A nanobody against a peptidase C39 domain

The surface that this nanobody covers is built largely from helices and loops, with nonpolar side chains set among charged ones. It belongs to a peptidase C39 domain-containing protein from the Microgenomates group. All structures and effects described here come from computation, and none from experiment.

Target sequence: MLSSQLISMKPIKQDNPLGCAVACAAFILRITYGESLNLFKNGRNKANSTGFLCKEIIAVLEQIGFKYEYKHVNGKTKKKIRRLNSIVFLRRSKRYPRGHYMVRSANNRWMDPWINFPNKEIEAGCRGRLPERPIYGILEIE

Starting nanobody sequence: DVQLVESGGGLVQPGGSLRLSCAASESISSFRFMAWYRQGPGEQRELVAVIYPRGFIIYADSVKGRFTISRDNAKNMVYLLMSNLRPEDTAVYYCNRNGEEPWGQGTQVTVSS

Predicted starting complex, target first:
Amino acid sequence: MLSSQLISMKPIKQDNPLGCAVACAAFILRITYGESLNLFKNGRNKANSTGFLCKEIIAVLEQIGFKYEYKHVNGKTKKKIRRLNSIVFLRRSKRYPRGHYMVRSANNRWMDPWINFPNKEIEAGCRGRLPERPIYGILEIE
Amino acid sequence: DVQLVESGGGLVQPGGSLRLSCAASESISSFRFMAWYRQGPGEQRELVAVIYPRGFIIYADSVKGRFTISRDNAKNMVYLLMSNLRPEDTAVYYCNRNGEEPWGQGTQVTVSS
């Protein structure tokens, strides 16, 4: 049985300071960060400057064939963000001055593309709990 | 559980071609994606190509232009046509659905003169 040691979804680190959305899409699509970056319009420039809106992430996923929508996180959506392959946007805060995207992974964890923020030697990992309040959920339809 | 069976590997000279096949025991049209991975000696398993349900395809940079993934939903088959093979392509090739368990046994491809 060769597969059991390789079944975990490996975290994907962001390669650009504002590229957490790119890493989350890469994780969902099971491609590299670089391959994911190529799917975003003006992706390289935006990953180093503005980051990405929820609508831009949805556009990439829809291009591939997966329908998503984004919603405010509230009592009605709070359980939905915990579904596998949901993306959350964490509010801007002292910890995350530009906000931060993370994606729901297997085993009730969150994949964090920059788990050691703000260390410039970026590493990804998985967390049991969100490190900041989520304000948007990017949720697969159906 | 789905069963995935790879075949078509073998010994081939540099510049040669092979076609790998993957038979699935369930309808592949219901999966989020099908993919080929490979693992060379002493290396970690890496993505080679992925095909999504609506036909969108992504290749690893190392194989782009040389390899072609395709599928036959009616036969529950996925294929990897490998052309212009190089020694660096030597690996066990695995077919997979959704990036999840289970993995098949794999098929060995050896590119050597």

Numbering runs sequentially along each chain and follows no antibody scheme. Each design is made from, and compared with, the parent sequence, meaning the best one so far. Replacements are always in the binder.

1. Y52E is paired with P102N. In CDR2, Tyr52 hydrogen-bonds to the backbone of target Leu29 and packs against target Leu29, Ile64 and Phe66, while Pro102 in CDR3 makes no steady contact. The double change greatly decreases predicted affinity. No reliable pose emerges, plausibly because a charged glutamate suits these nonpolar neighbours poorly, though P102N may contribute.

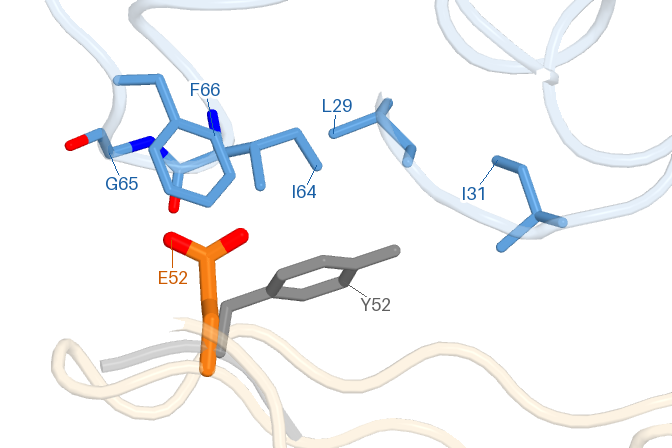
Y52E laid onto the parent pose, with the old side chain gray, the new one orange and target Leu29, Ile64 and Phe66 blue. Throughout, dashed lines are the polar contacts of just the one model drawn; the discussion ignores those that don't recur across predictions.

2. F56L alters a CDR2 ring lying against target Leu39, Gln63 and Ile64, and N98H alters a CDR3 residue that grazes target Arg30. Following these replacements, the modelled complex shows impaired binding. Its arrangement is uncertain, and neither replacement can be blamed individually.

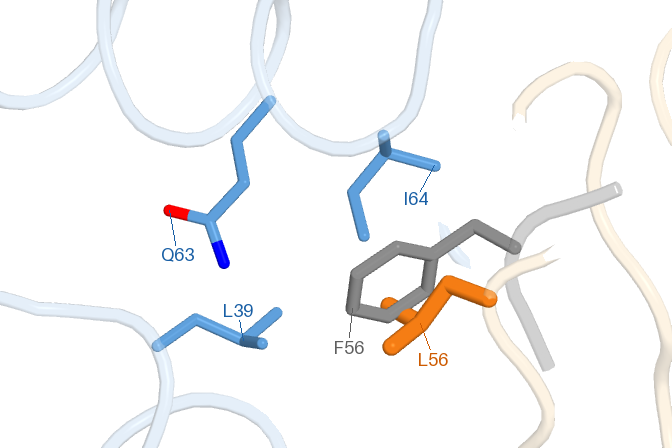
F56L with target Leu39, Gln63 and Ile64.

3. P53Y replaces a CDR2 proline resting on target Phe66. Per the model, it probably enhances recognition of the target. Tyr53 keeps that contact, packs against target Gly65 and hydrogen-bonds to its backbone, which likely explains the gain. P53Y enters the parent sequence.

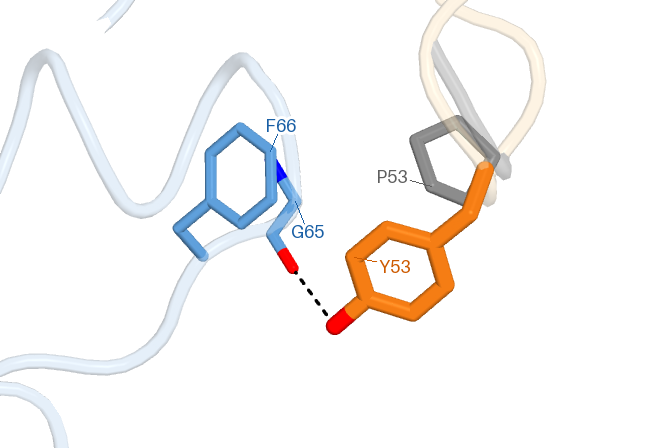
P53Y with target Gly65 and Phe66.

4. Y52F and Y59F each remove a hydroxyl from CDR2, where Tyr52 bonds to the target's Leu29 backbone and Tyr59 only brushes target Glu35. The substitutions sharply reduce predicted affinity. The binder has no dependable placement, and the missing bond to target Leu29 is a reasonable suspect.

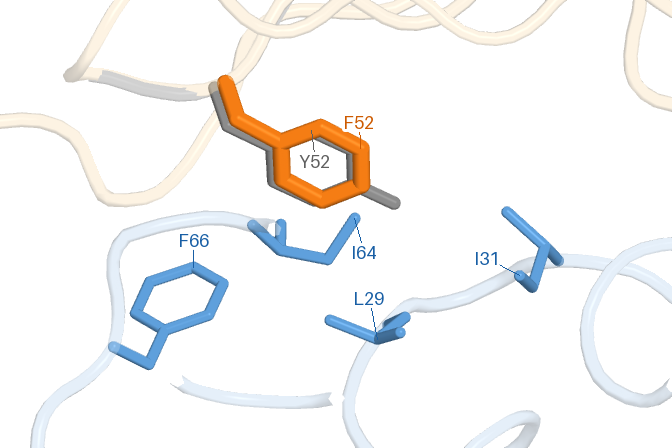
Y52F with target Leu29, Ile64 and Phe66.

5. Y52M alone puts a flexible, nonpolar chain in place of the ring that meets target Leu29, Ile64 and Phe66. The change greatly decreases computed affinity and leaves no convincing pose. Nonpolar character is apparently insufficient here without tyrosine's shape and hydroxyl.

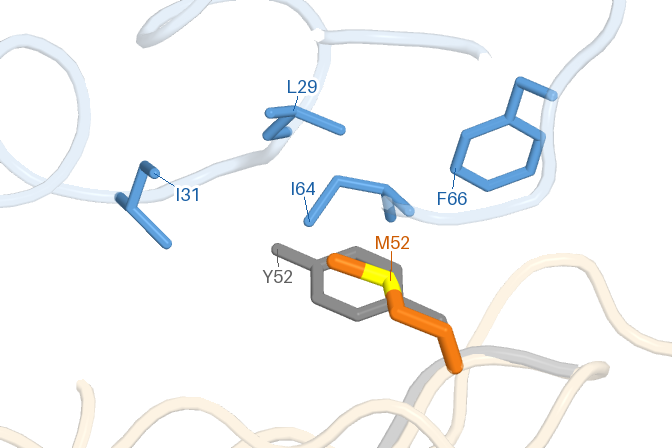
Y52M laid onto the parent pose, with target Leu29, Ile64 and Phe66.

6. Y52I puts a branched side chain at the same site by target Leu29, while E100L changes a CDR3 glutamate with no steady contact. The complex is predicted to show severely impaired binding. No pose is well supported, perhaps because isoleucine supplies neither a ring nor a hydroxyl, although E100L is not tested separately.

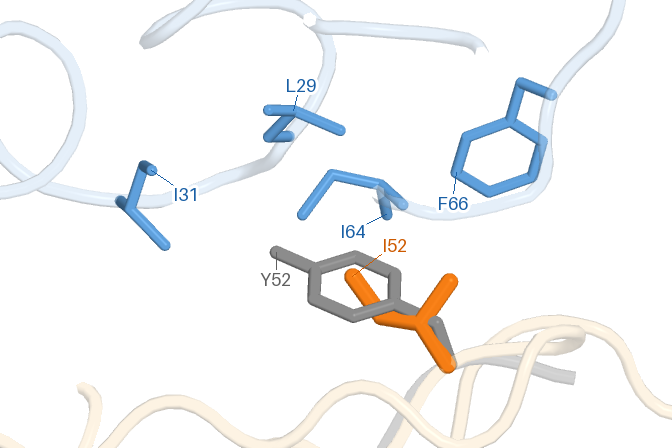
Y52I laid onto the parent pose, with target Leu29, Ile64 and Phe66.

7. Y53W enlarges the residue touching target Gly65 and Phe66, and F56L shrinks the one on target Leu39, Gln63 and Ile64. Per the model, the pair probably impairs recognition substantially. The pose is unresolved. Both designs containing Leu56 lose ground, but each carries a second replacement, so the cause stays open.

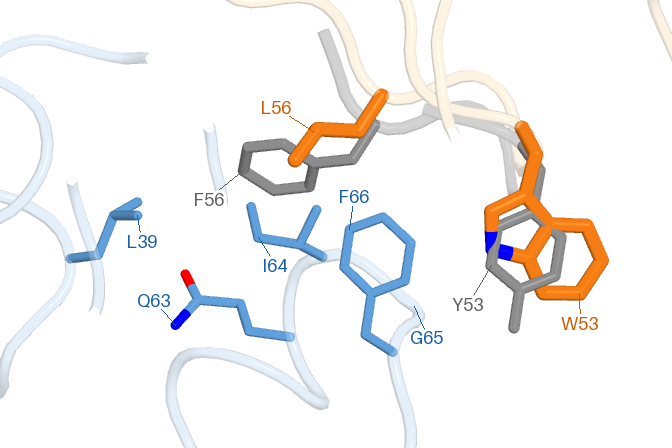
F56L and Y53W with target Leu39, Gln63, Ile64, Gly65 and Phe66.

8. I58Y replaces a CDR2 isoleucine packed against target Ile31 and Glu35. The substitution strongly reduces predicted affinity. No trustworthy pose remains, suggesting that the space holds a compact branched chain more readily than a long aromatic one.

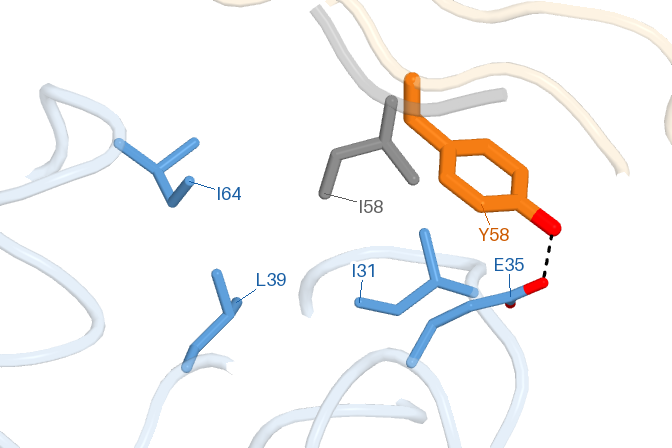
I58Y with target Ile31, Glu35, Leu39 and Ile64.

9. Y52A and Y53R replace adjacent tyrosines that bond to the backbones of target Leu29 and Gly65, respectively. Together they greatly decrease expected affinity. The model cannot settle the binder's position. Alanine probably leaves the Tyr52 site underfilled, and the effect of Arg53 cannot be separated from that.

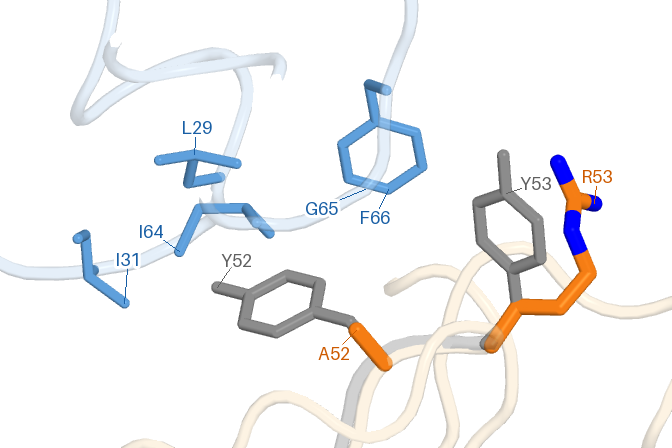
Y52A and Y53R laid onto the parent pose, with target Leu29, Ile64, Gly65 and Phe66.

10. S29A changes a CDR1 serine with no steady contact, and E101D shortens a CDR3 glutamate that skims target Ser4 and Gln5. The modelled complex shows essentially unchanged binding. Neither new residue engages the target consistently, as fits peripheral positions, and the parent sequence is retained.

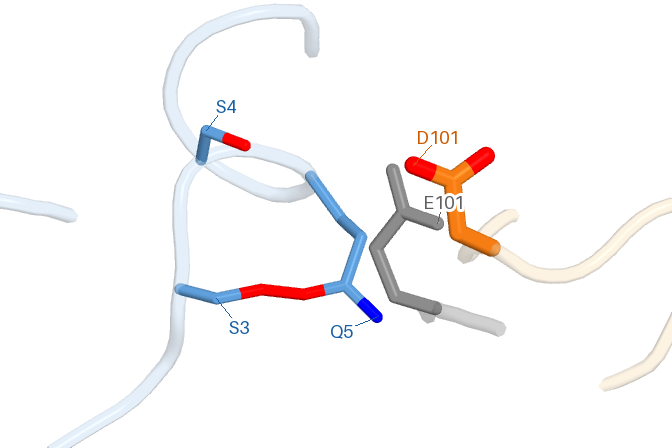
E101D with target Ser3, Ser4 and Gln5.

11. Y52F removes the hydroxyl from the tyrosine bonded to target Leu29, now alongside E100A at a position without steady contact. Per the model, recognition is probably much impaired. Phe52 still packs against target Leu29, Ile64 and Phe66, and Ala100 reaches target Gln5 and Leu6. With the packing preserved, the lost hydrogen bond is the likeliest cause.

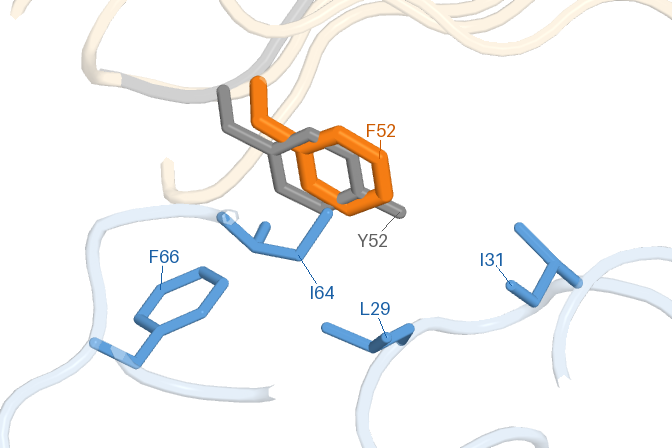
Y52F with target Leu29, Ile64 and Phe66.

12. F33Y adds a hydroxyl to a CDR1 ring lying on target Arg30, and N98G removes a side chain that grazes the same arginine. The substitutions enhance predicted affinity. The pose shifts, and binder Phe56 leaves target Leu39. Tyr33 packs against target Leu29 and Arg30 and bonds to the backbone of target Ile28, while the Gly98 backbone bonds to target Arg30. Either new bond could underlie the gain, and both replacements are carried forward.

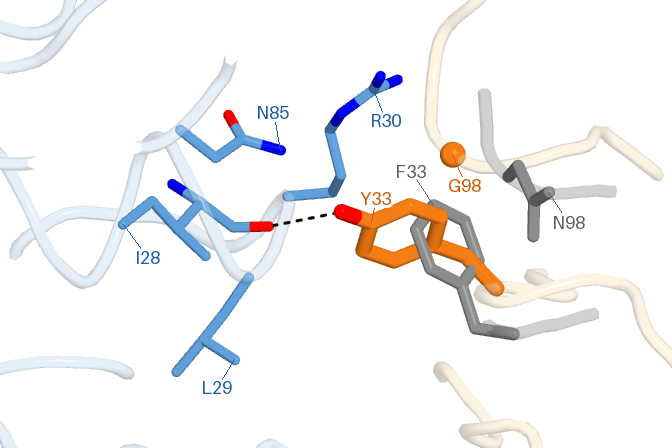
F33Y and N98G with target Ile28, Leu29 and Arg30.

13. F56S puts a small polar residue in place of the ring now touching target Gln63 and Ile64, and E101D alters a residue with no steady contact. The change increases computed affinity. Ser56 packs against target Ile64 and hydrogen-bonds to its backbone, whereas Asp101 remains unengaged. That bond, which neither phenylalanine nor leucine side chains can make, is a plausible reason, though F56S is not isolated. Both join the parent sequence.

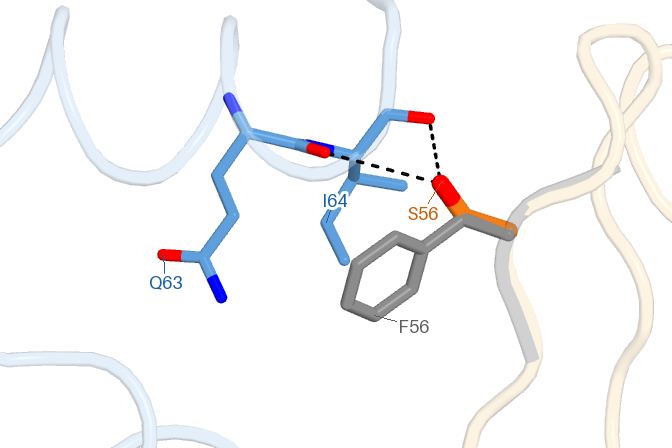
F56S with target Gln63 and Ile64.

14. S29A, at a position without steady contact, is combined with Y53P, which restores the original proline. By now Tyr53 only packs against target Phe66 and has no bond to target Gly65. Following these replacements, the complex shows improved predicted binding. Pro53 keeps the packing, Ala29 stays unengaged, and binder Arg54 loses a salt bridge to target Glu142. The contacts do not explain the gain, although proline might stiffen CDR2. Both replacements are kept.

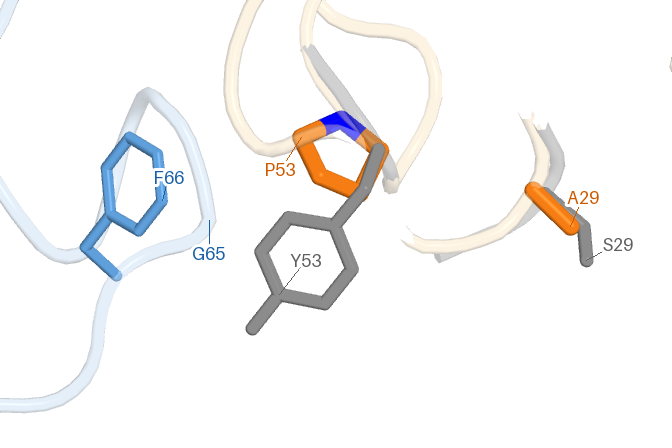
Y53P and S29A with target Gly65 and Phe66.

15. G98Q adds a side chain where the binder backbone bonds to target Arg30, and D101T alters a residue barely reaching target Gln5. Per the model, the pair probably impairs recognition severely. Gln98 only grazes target Met9 and Arg30, and Thr101 target Ile7. Binder Glu100 trades a salt bridge with target Arg30 for packing on target Ser8 and Met9, and binder Ser56 loses a bond to the target's Gln63 backbone. CDR3 seems to have slipped from its hold on the arginine.

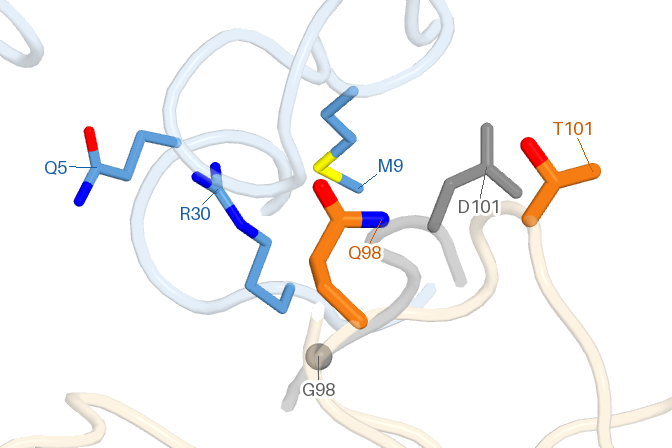
G98Q and D101T with target Gln5, Met9 and Arg30.

16. Y52L replaces the tyrosine bonded to target Leu29, and I58V trims a side chain now touching target Ile31, Glu35, Leu39 and Ile64. The substitutions greatly reduce predicted affinity. No credible pose is found. Losing Tyr52 could suffice, so tolerance for Val58 remains unknown.

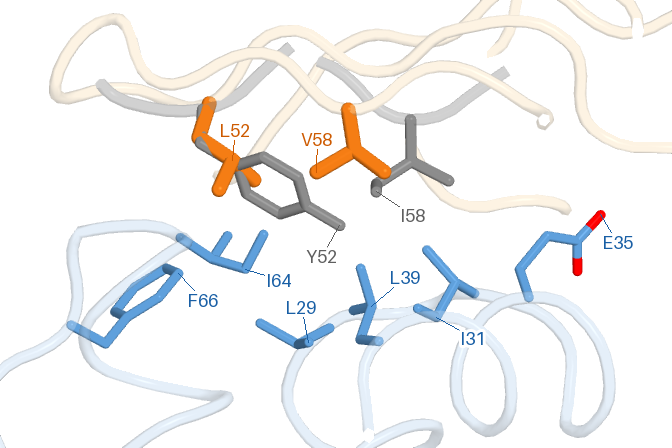
Y52L and I58V with target Leu29, Ile31, Glu35, Leu39, Ile64 and Phe66.

17. Y52F, at the site by target Leu29, accompanies R54Y, which replaces a CDR2 arginine lying on target Gly65 near the like-charged target Lys67. The change markedly decreases modelled affinity. Phe52 retains its packing without the hydrogen bond, Tyr54 rests on target Gly65, and binder Ile58 leaves target Leu39. Any relief of charge repulsion appears too small to offset these losses.

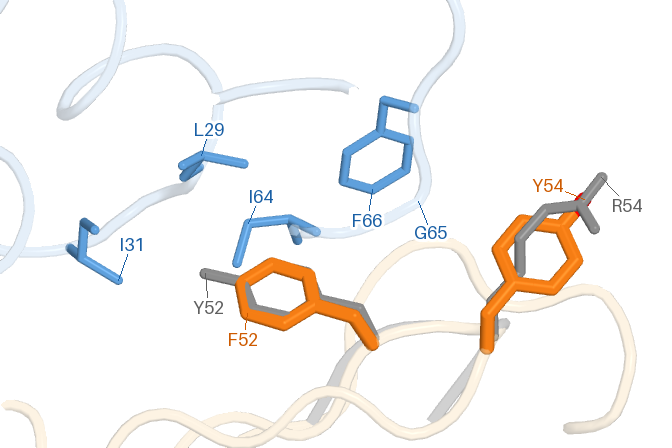
Y52F and R54Y with target Leu29, Ile64, Gly65 and Phe66.

18. Y33L replaces the tyrosine bonded to target Ile28 and packed along target Ile28 to Arg30, while G98N restores asparagine where the backbone bonds to target Arg30. The complex is predicted to show greatly impaired binding. Leu33 touches only target Arg30, binder Ser56 loses its bond to target Gln63, and binder Ile58 leaves target Leu39. Asn98 keeps the backbone bond, which points toward Tyr33 as the more costly loss without proving it.

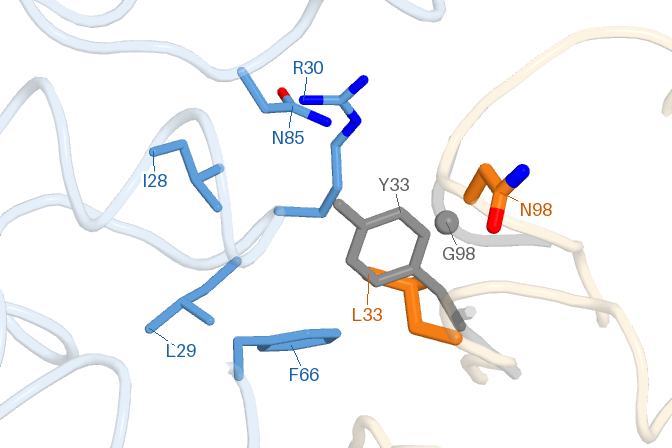
Y33L and G98N with target Ile28, Leu29 and Arg30.

Design 14 is the best overall. It differs from the start by S29A, F33Y, F56S, N98G and E101D, has a confidently modelled interface, and is predicted to bind far better.

Final nanobody sequence: DVQLVESGGGLVQPGGSLRLSCAASESIASFRYMAWYRQGPGEQRELVAVIYPRGSIIYADSVKGRFTISRDNAKNMVYLLMSNLRPEDTAVYYCNRGGEDPWGQGTQVTVSS

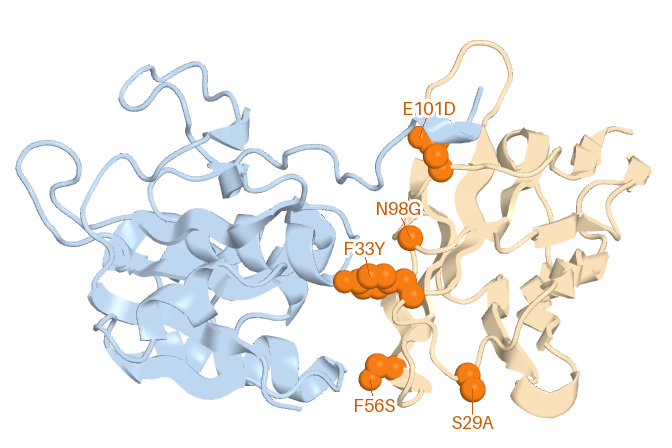
The final complex, with the target pale blue, the binder pale orange and side chains differing from the start as orange spheres.

The predictions favor a binder that pairs nonpolar packing with hydrogen bonds to this target's backbone. Binder Tyr52 appears central, bonding to target Leu29 while covering target Ile64 and Phe66. Tyrosine at binder position 33 and serine at 56 add bonds to target Ile28 and to target Gln63 and Ile64, respectively. Compact nonpolar residues suit the remaining packing, with binder Ile58 and Leu47 on target Ile31 and binder Pro53 on target Phe66, although tyrosine is preferred at 53 in the starting background.

Among the charged contacts, binder Arg32 pairs with target Glu140, and target Arg30 is held by binder Glu100 and the backbone of binder Gly98. The predictions argue against replacing Tyr52, even with phenylalanine, and against a bulky ring at binder position 58. Less certainly, since they come only in pairs of replacements, leucine at binder position 33 or 56 and histidine or glutamine at 98 are also disfavored.